Editing a nanobody against a CoA-binding protein from Capsulimonas

The surface this nanobody covers is formed mainly by the ends of two helices and the loop and strand that follow them. It mixes small nonpolar side chains with exposed backbone and some charged residues. The target is a CoA-binding protein from Capsulimonas, possibly a single domain of it, and the binder is a VHH of 118 residues.

Target sequence: MNTIEEIDSILTSHTFAVAGASRNPEKYGSMVFHALKNDGKSVYPINPNAADIDGVPCYPSLSEAPADAEVAVFITPPPVTEAGVAEALARGIGKIWMQPGAESPKAIALCEEANATAVAGGPCILVMLKTRKH

Starting binder: QVQLVETGGGLVQAGGSLRLSCATSGFISDKYLMGWYRQAPGKERELVASITLKDITYYADSVKGRFTISRDNAKNTISLEMNSLKPDDTAVYYCNIRSLRNPRLDNWGQGTQVTVSS

This is the structural model for those sequences.
């Protein structure tokens, strides 16, 4: 279960990598990407199958994203999240957000073992950005 | 504060090998990521390779397959084995240990120069 302090630590960060970012406006990957940009964040979309999202260049992996990413957000199937979380942690990203449906016990365990700040198990970043309001 | 001393740099011809070593004064329990960074003249410092306390590794694309990071907790050392060196690998190399909960990269040693001649 995540504390308010853990959630707030992630939501007050400035630079986000979003795995599972999408051009499709009806998918959560698009909604999360735009919500973070509208909140004033720098956002690096991670999608191996797209060159860009609305003019913002995509990176094919977290390893290829700029070094200043502070948070990795996962909107990916659990096996993809597991691989991506390992990559994010070794890359030095210590703040991990797993959207509902993206989490797995293995990915959560990796975050715990690394002593990373991880949100999983229910919180939706769209809802939390709205309720934080700042 | 953990003290860091890098050794093992030098001049080597392209295709050659070097092994860098980083002596640390110890590991603090909140330290997680151990890494090697490099900085070439006029460029920003970049992460080259890293290893976690659970031995999960990362390598920059430019060094994958050529460089190997390792750690030895008994000796408080972090090593970088560099093979098939290229002139583009020329840089000052730094080791670093940091907490993922506190992501500032603020504790650096003097570094060790690696120069790869063509």
């Amino acid at each position: 279960m995540n504390t308010i302090e853990e959630i707030d630590s992630i939501l007050t960060s400035h630079t986000f990598a979003v795995a599972g970012a999408s051009r499709n406006p009806e998918k959560y990957g698009s909604m999360v990407f735009h919500a973070l940009k509208n909140d004033g964040k720098s956002v690096y979309p991670i999608n191996p199958n797209a060159a860009d999202i609305d003019g913002v260049p995509c990176y094919p992996s977290l390893s290829e994203a700029p070094a200043d990413a502070e948070v990795a957000v996962f909107i990916t199937p659990p096996p993809v999240t597991e691989a991506g979380v390992a990559e994010a942690l070794a890359r030095g990203i210590g703040k991990i957000w797993m959207q509902p449906g993206a989490e797995s016990p293995k990915a959560i365990a990796l975050c715990e073992e690394a002593n990373a700040t991880a949100v999983a198990g229910g919180p939706c970043i769209l809802v939390m950005l709205k309720t934080r309001k700042h | 504060q953990v003290q860091l001393v890098e050794t093992g740099g030098g001049l080597v011809q392209a295709g050659g090998s070097l092994r860098l070593s980083c002596a640390t004064s110890g590991f603090i329990s909140d330290k997680y990521l151990m890494g090697w960074y490099r900085q070439a003249p006029g460029k920003e410092r970049e992460l080259v390779a890293s290893i976690t306390l659970k031995d999960i590794t990362y390598y920059a694309d430019s060094v994958k397959g050529r460089f190997t990071i390792s750690r030895d907790n008994a000796k408080n050392t972090i090593s970088l084995e560099m093979n098939s060196l290229k002139p583009d690998d020329t840089a000052v190399y730094y080791c670093n240990i940091r907490s993922l909960r506190n992501p500032r990269l603020d504790n650096w040693g003097q570094g060790t120069q690696v120069t790869v001649s063509s």

All structures and binding changes here come from computation, and none has been checked by measurement. Residues are numbered sequentially along each chain, without an antibody numbering scheme. Each round makes one edit to the parent, meaning the best design so far.

1. Q: The binder's Leu53, in CDR2, has no steady contact with the target. Should I expect L53G to leave binding intact, or change it?
A: Change it, and the prediction is much for the better. Gly53 makes no steady contact either, but the binder's Arg101 gains a salt bridge to the target's Glu6 while losing a hydrogen bond to the backbone of Asn115. Local contacts do not explain the gain; glycine may let CDR2 settle into a shape that leucine resists. L53G is carried forward.

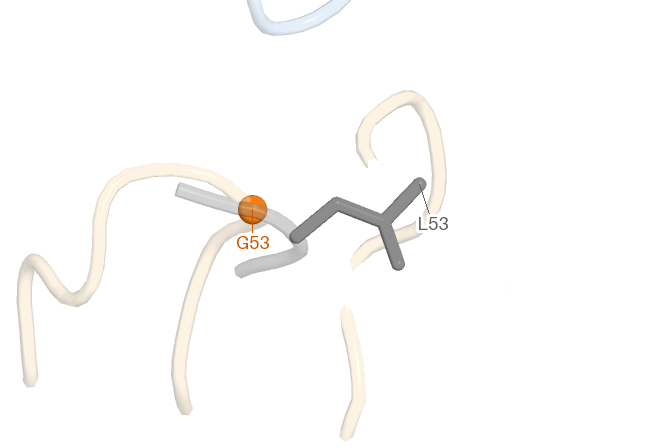
L53G, with the old side chain gray and the new one orange; target residues, blue in these close-ups, are too distant to appear. Dashes in these pictures mark polar contacts in a single prediction; the description keeps to bonds found in a majority of the models.

2. Q: Leu100 in CDR3 rests against the target's Gly92, Gly94 and Ala116. Would the L100E variant be expected to bind less well than the parent?
A: Yes, far weaker binding is predicted. The variant finds no reliable placement on the target. Glycines and alanine offer nothing to balance a negative charge, so covering a carboxylate there is probably costly. Leu100 stays.

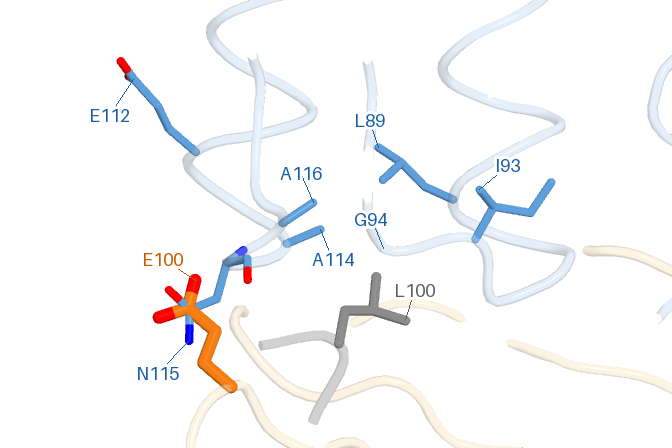
L100E laid onto the parent's pose, with target residues Leu89, Ile93, Gly94, Glu112, Ala114, Asn115 and Ala116.

3. Q: Lys54 in CDR2 lies against the target's Glu113. Is K54Y predicted to make the binder stick better?
A: No, it is predicted to make binding worse. Tyr54 lies against the same glutamate, so the contacts alone do not account for the loss. A flexible, positive lysine may suit this acidic neighbor better than a neutral ring, although no salt bridge is modelled. Lys54 is kept.

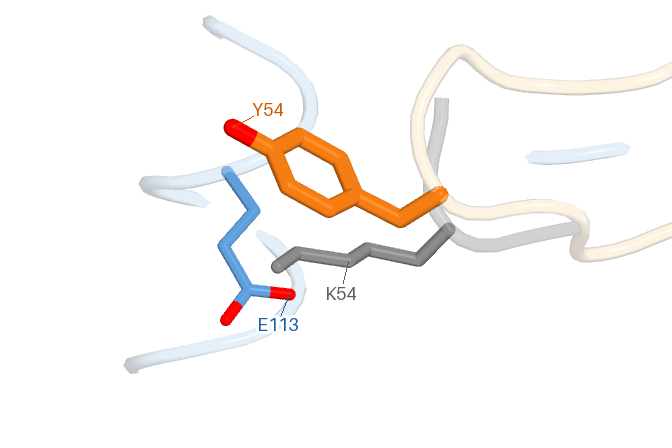
K54Y beside the target's Glu113.

4. Q: Tyr58 in CDR2 spreads across the target's Ser63, Ala90 and Arg91. Does Y58Q weaken or strengthen the binder's modelled grip?
A: It greatly weakens the predicted grip, and no dependable bound arrangement emerges. A tyrosine ring can cover both an alanine methyl group and the long stem of an arginine. The slimmer, more polar glutamine probably cannot replace that surface. The edit is dropped.

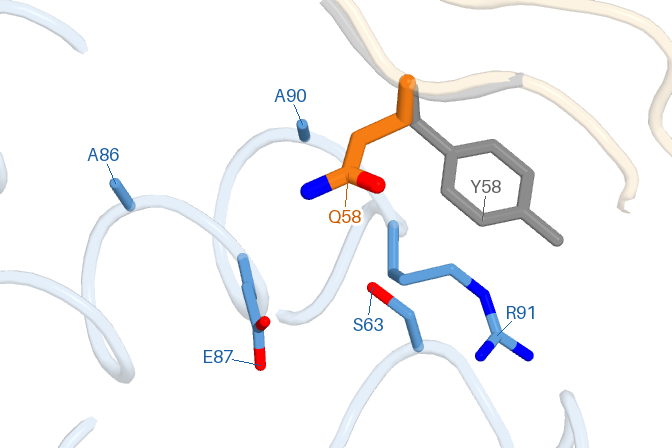
Y58Q laid onto the parent's pose, with target residues Ser63, Ala86, Glu87, Ala90 and Arg91.

5. Q: Thr52 in CDR2 touches the target's Ala90. Should I expect T52E to preserve binding, or alter it?
A: Alter it, with a large predicted loss. The complex can no longer be modelled with confidence. Position 52 faces the target's nonpolar Leu89, Ala90 and Ala114, where a longer, charged side chain would likely be crowded and deprived of water. The parent is unchanged.

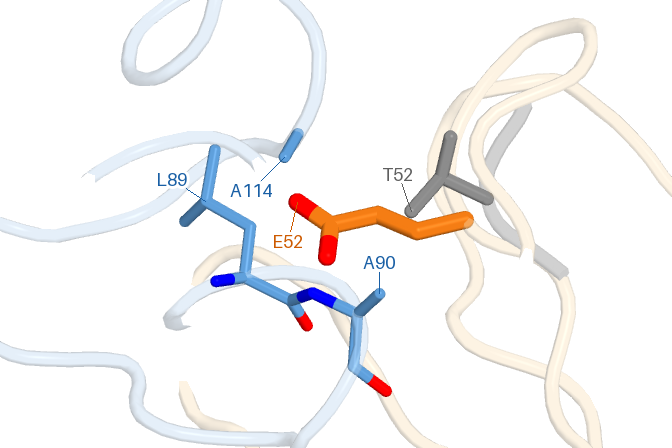
T52E laid onto the parent's pose, with target residues Leu89, Ala90 and Ala114.

6. Q: The parent's Tyr58 still contacts the target's Ser63, Ala90 and Arg91. Would the Y58T variant be predicted to bind less well?
A: Yes, much weaker binding is expected, again without a trustworthy pose. Threonine retains a hydroxyl group but has little of tyrosine's reach. Together with round 4, this suggests that polar groups cannot make up for the missing ring. Tyr58 remains.

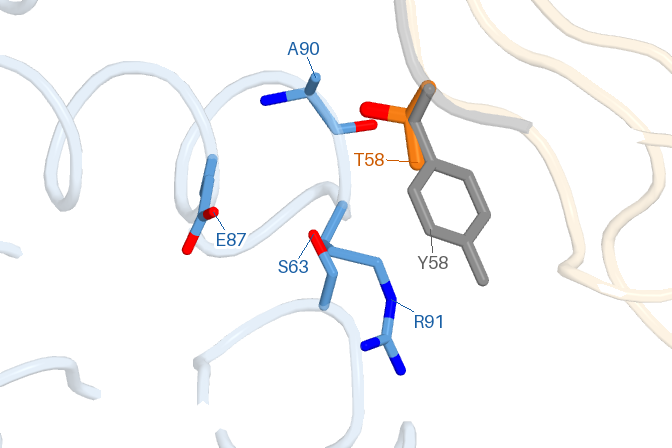
Y58T laid onto the parent's pose, with target residues Ser63, Glu87, Ala90 and Arg91.

7. Q: The binder's Thr52 sits against the target's Ala90. Is T52V expected to help the binder stick?
A: Yes, it improves predicted binding. Val52 nestles against the target's Leu89 and Ala114, and the binder's Lys54 trades its packing against Glu113 for a backbone hydrogen bond to that residue. Valine has nearly threonine's shape, with a methyl replacing the hydroxyl. The spot therefore seems to favor a compact nonpolar group, which also fits the result with glutamate. T52V joins L53G in the parent.

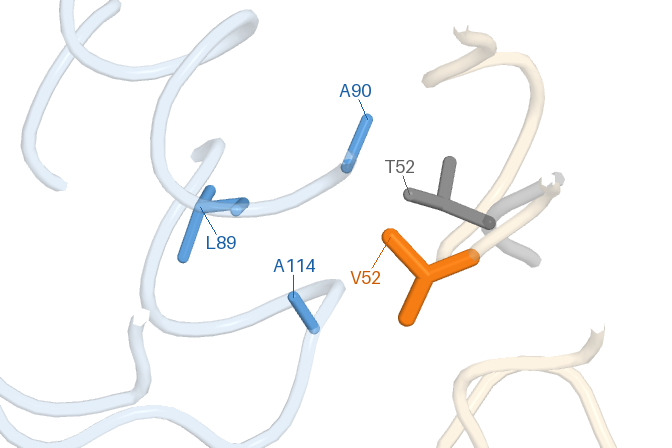
T52V with the target's Leu89, Ala90 and Ala114.

8. Q: Thr57 in CDR2 only grazes the target's Ala90. Does T57W loosen or tighten the predicted grip?
A: The computed grip is far looser. The binder adopts a different pose, in which Trp57 meets the target's Ile4, Ile7, Asp8, Leu11, Met128, Thr131 and Arg132, and hydrogen bonds to Thr131, including its backbone. The bulky ring may fit poorly in the original arrangement or be drawn to this other patch. Extensive contact by one residue need not mean a better interface, and Thr57 is retained.

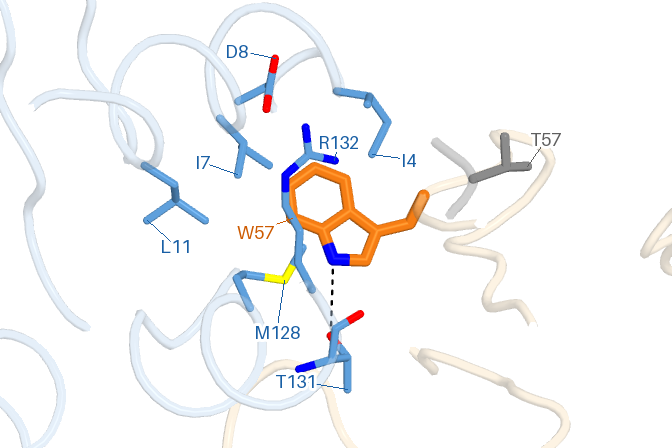
T57W, with the parent laid onto the new pose, among target residues Ile4, Ile7, Asp8, Leu11, Met128, Thr131 and Arg132.

9. Q: Arg104 in CDR3 makes no lasting contact with the target. Should I expect R104A to leave binding intact, or change it?
A: Leave it intact, according to the prediction. Ala104 also stays clear of the target, so the long, charged side chain appears to contribute little to this interface. With no advantage, the edit is not adopted.

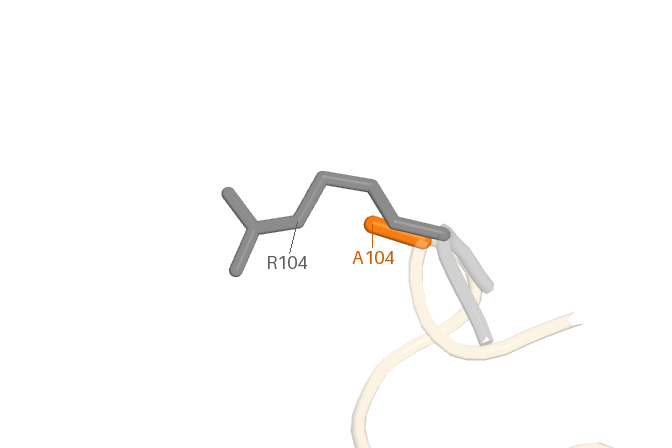
R104A, with no target residue near enough to draw.

10. Q: Asp30 in CDR1 just brushes the target's Glu113. Would the D30N variant be expected to bind less well than the parent?
A: No, comparable binding is predicted. Asn30 lightly touches the target's Glu113 and Ala114. Removing a negative charge near a glutamate could help in principle, but this contact is probably too glancing to matter. Asp30 stays.

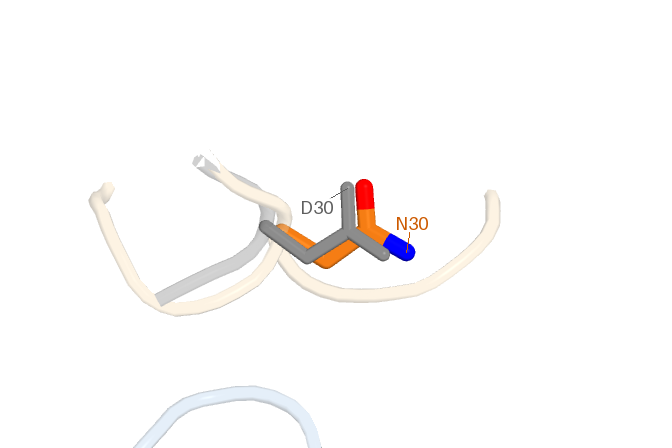
D30N, with no target residue close enough to be shown.

11. Q: Ile56 in CDR2 leans on the target's Ala86 and Leu110. Is I56L predicted to make the binder stick better?
A: No, predicted binding stays roughly where it was. Leu56 keeps those contacts and also reaches the target's Leu89, while the binder's Lys54 loses its backbone hydrogen bond to Glu113. The changes may offset each other, and either aliphatic isomer seems to suit this nonpolar patch. The parent keeps Ile56.

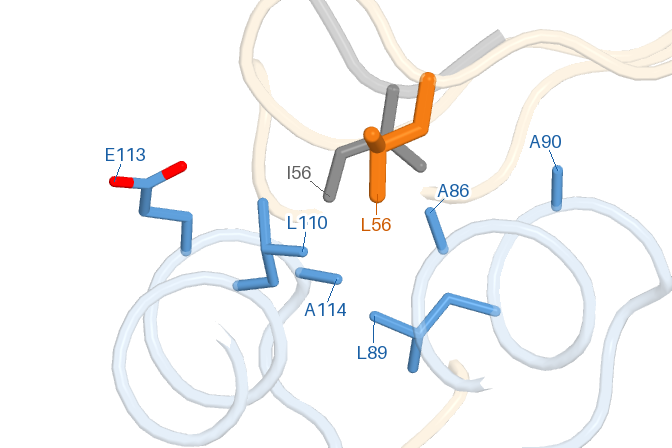
I56L with target residues Ala86, Leu89, Ala90, Leu110, Glu113 and Ala114.

12. Q: In the current parent, Tyr58 lies on the target's Ala90 and Arg91. Does Y58I weaken or strengthen the computed grip?
A: It is expected to weaken it. Ile58 still touches both residues, and the loss is milder than those with glutamine or threonine, although they were tried on an earlier parent. Nonpolar bulk probably does part of tyrosine's job, while the flat ring covers the surface better. The edit is set aside.

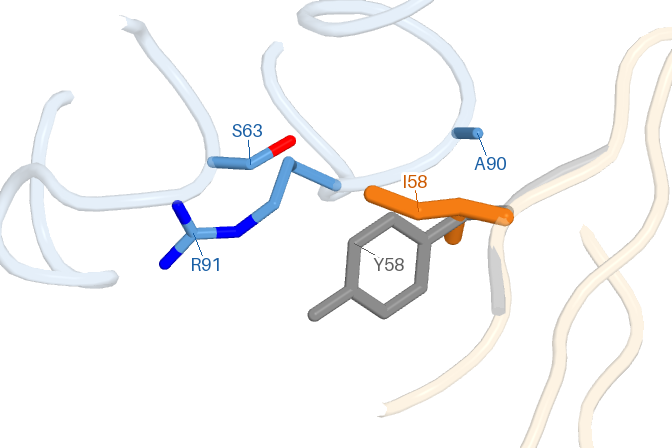
Y58I with the target's Ser63, Ala90 and Arg91.

13. Q: Ser29 in CDR1 has no persistent contact with the target. Should I expect S29T to preserve binding, or alter it?
A: Preserve it, as far as the prediction goes. Thr29 likewise forms no steady contact, so its extra methyl group presumably has nothing on the target to help or hinder. Ser29 is kept.

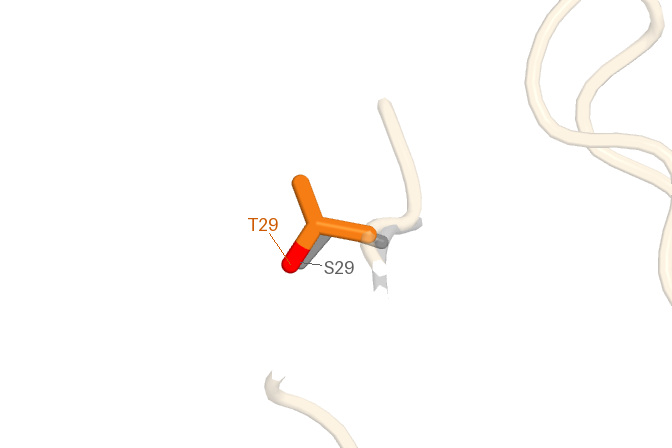
S29T, with no target residue within drawing range.

14. Q: The binder's Thr57 skims the target's Ala90. Would the T57V variant be predicted to bind less well?
A: No, similar binding is expected. Val57 makes the same faint contact. The threonine-to-valine swap that helps at position 52 has little effect here, probably because this side chain is hardly buried against the target. The parent stands.

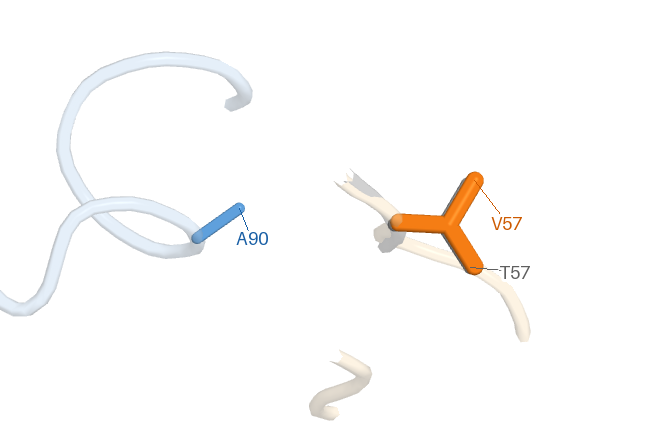
T57V near the target's Ala90.

15. Q: The binder's Ile56 meets the target's Ala86 and Leu110. Is I56F expected to help the binder stick?
A: No, the modelled binding is worse. Phe56 keeps Ala86 but loses Leu110, and the interface shifts around it. The binder's Val52 gives up Ala114 for Ala90 and Leu110, Tyr58 loses Arg91, and Arg101 regains its hydrogen bond to the Asn115 backbone. Since leucine is tolerated, the rigid ring's size or shape is the likely problem. Ile56 remains.

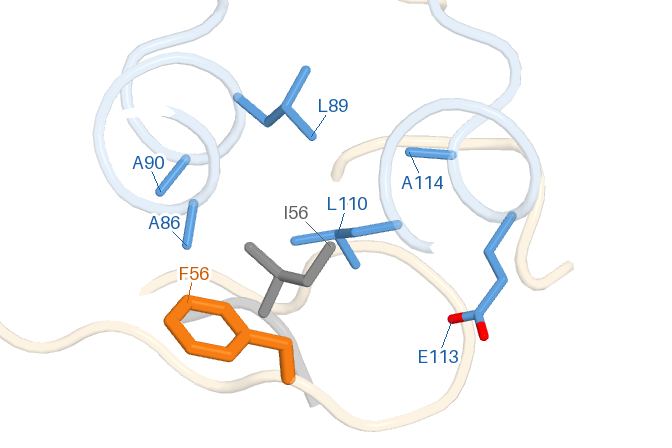
I56F with target residues Ala86, Leu89, Ala90, Leu110, Glu113 and Ala114.

16. Q: The binder's Thr57 has only marginal contact with the target's Ala90. Does T57I loosen or tighten the modelled grip?
A: Neither, the predicted grip is essentially unchanged. Ile57 still only grazes Ala90, though the binder's Ile56 now also settles against it. Position 57 seems indifferent among modest branched side chains, unlike its response to tryptophan. The edit is not carried forward.

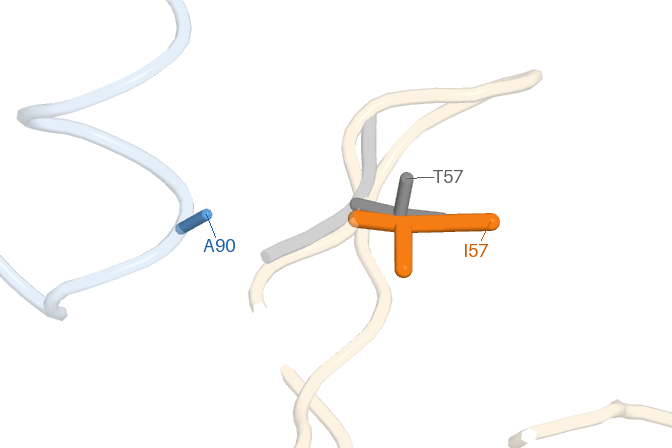
T57I near the target's Ala90.

The best design overall is the parent from round 7, carrying L53G and T52V. It is predicted to bind far better than the starting nanobody, and its interface is modelled with confidence.

Final binder: QVQLVETGGGLVQAGGSLRLSCATSGFISDKYLMGWYRQAPGKERELVASIVGKDITYYADSVKGRFTISRDNAKNTISLEMNSLKPDDTAVYYCNIRSLRNPRLDNWGQGTQVTVSS

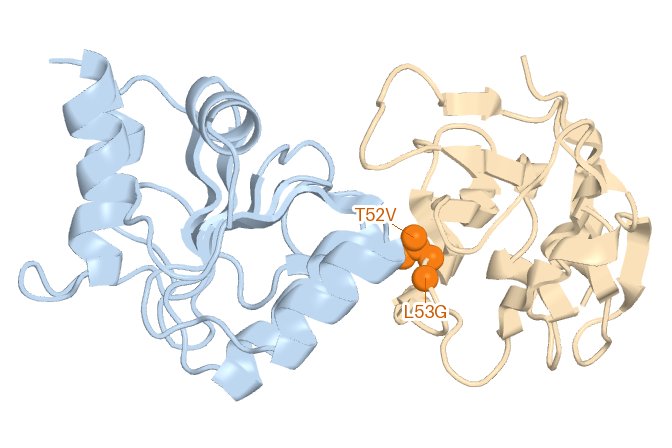
The whole final complex, with the target pale blue, the binder pale orange and the side chains that differ from the start as orange spheres.

The predictions favor a binder that covers the target's nonpolar helix ends with closely fitted side chains. That means compact valine at 52 against Leu89 and Ala114, isoleucine or leucine at 56 against Ala86 and Leu110, and tyrosine at 58 over Ala90 and Arg91. In CDR3, they favor keeping leucine at 100, across Leu89, Gly92, Gly94 and Ala116. Glycine is preferred to leucine at 53, perhaps for loop shape, and lysine to tyrosine at 54, beside Glu113.

Other modelled contacts come from binder residues that were never edited, so their requirements are untested. Arg101 forms a salt bridge with the target's Glu6 and hydrogen bonds to Asn115, Thr117 and the Ala116 backbone. Ser50 and Lys31 hydrogen bond to the backbones of Ala90 and Glu112 respectively, while Leu33 rests on Ala90 and the framework's Leu47 on Arg91.

The conservative edits at binder positions 29, 30 and 57, and alanine at 104, make little predicted difference. The predictions argue against glutamate at 52 or 100, smaller replacements for Tyr58, especially polar ones, and aromatic rings such as tyrosine at 54, phenylalanine at 56 or tryptophan at 57.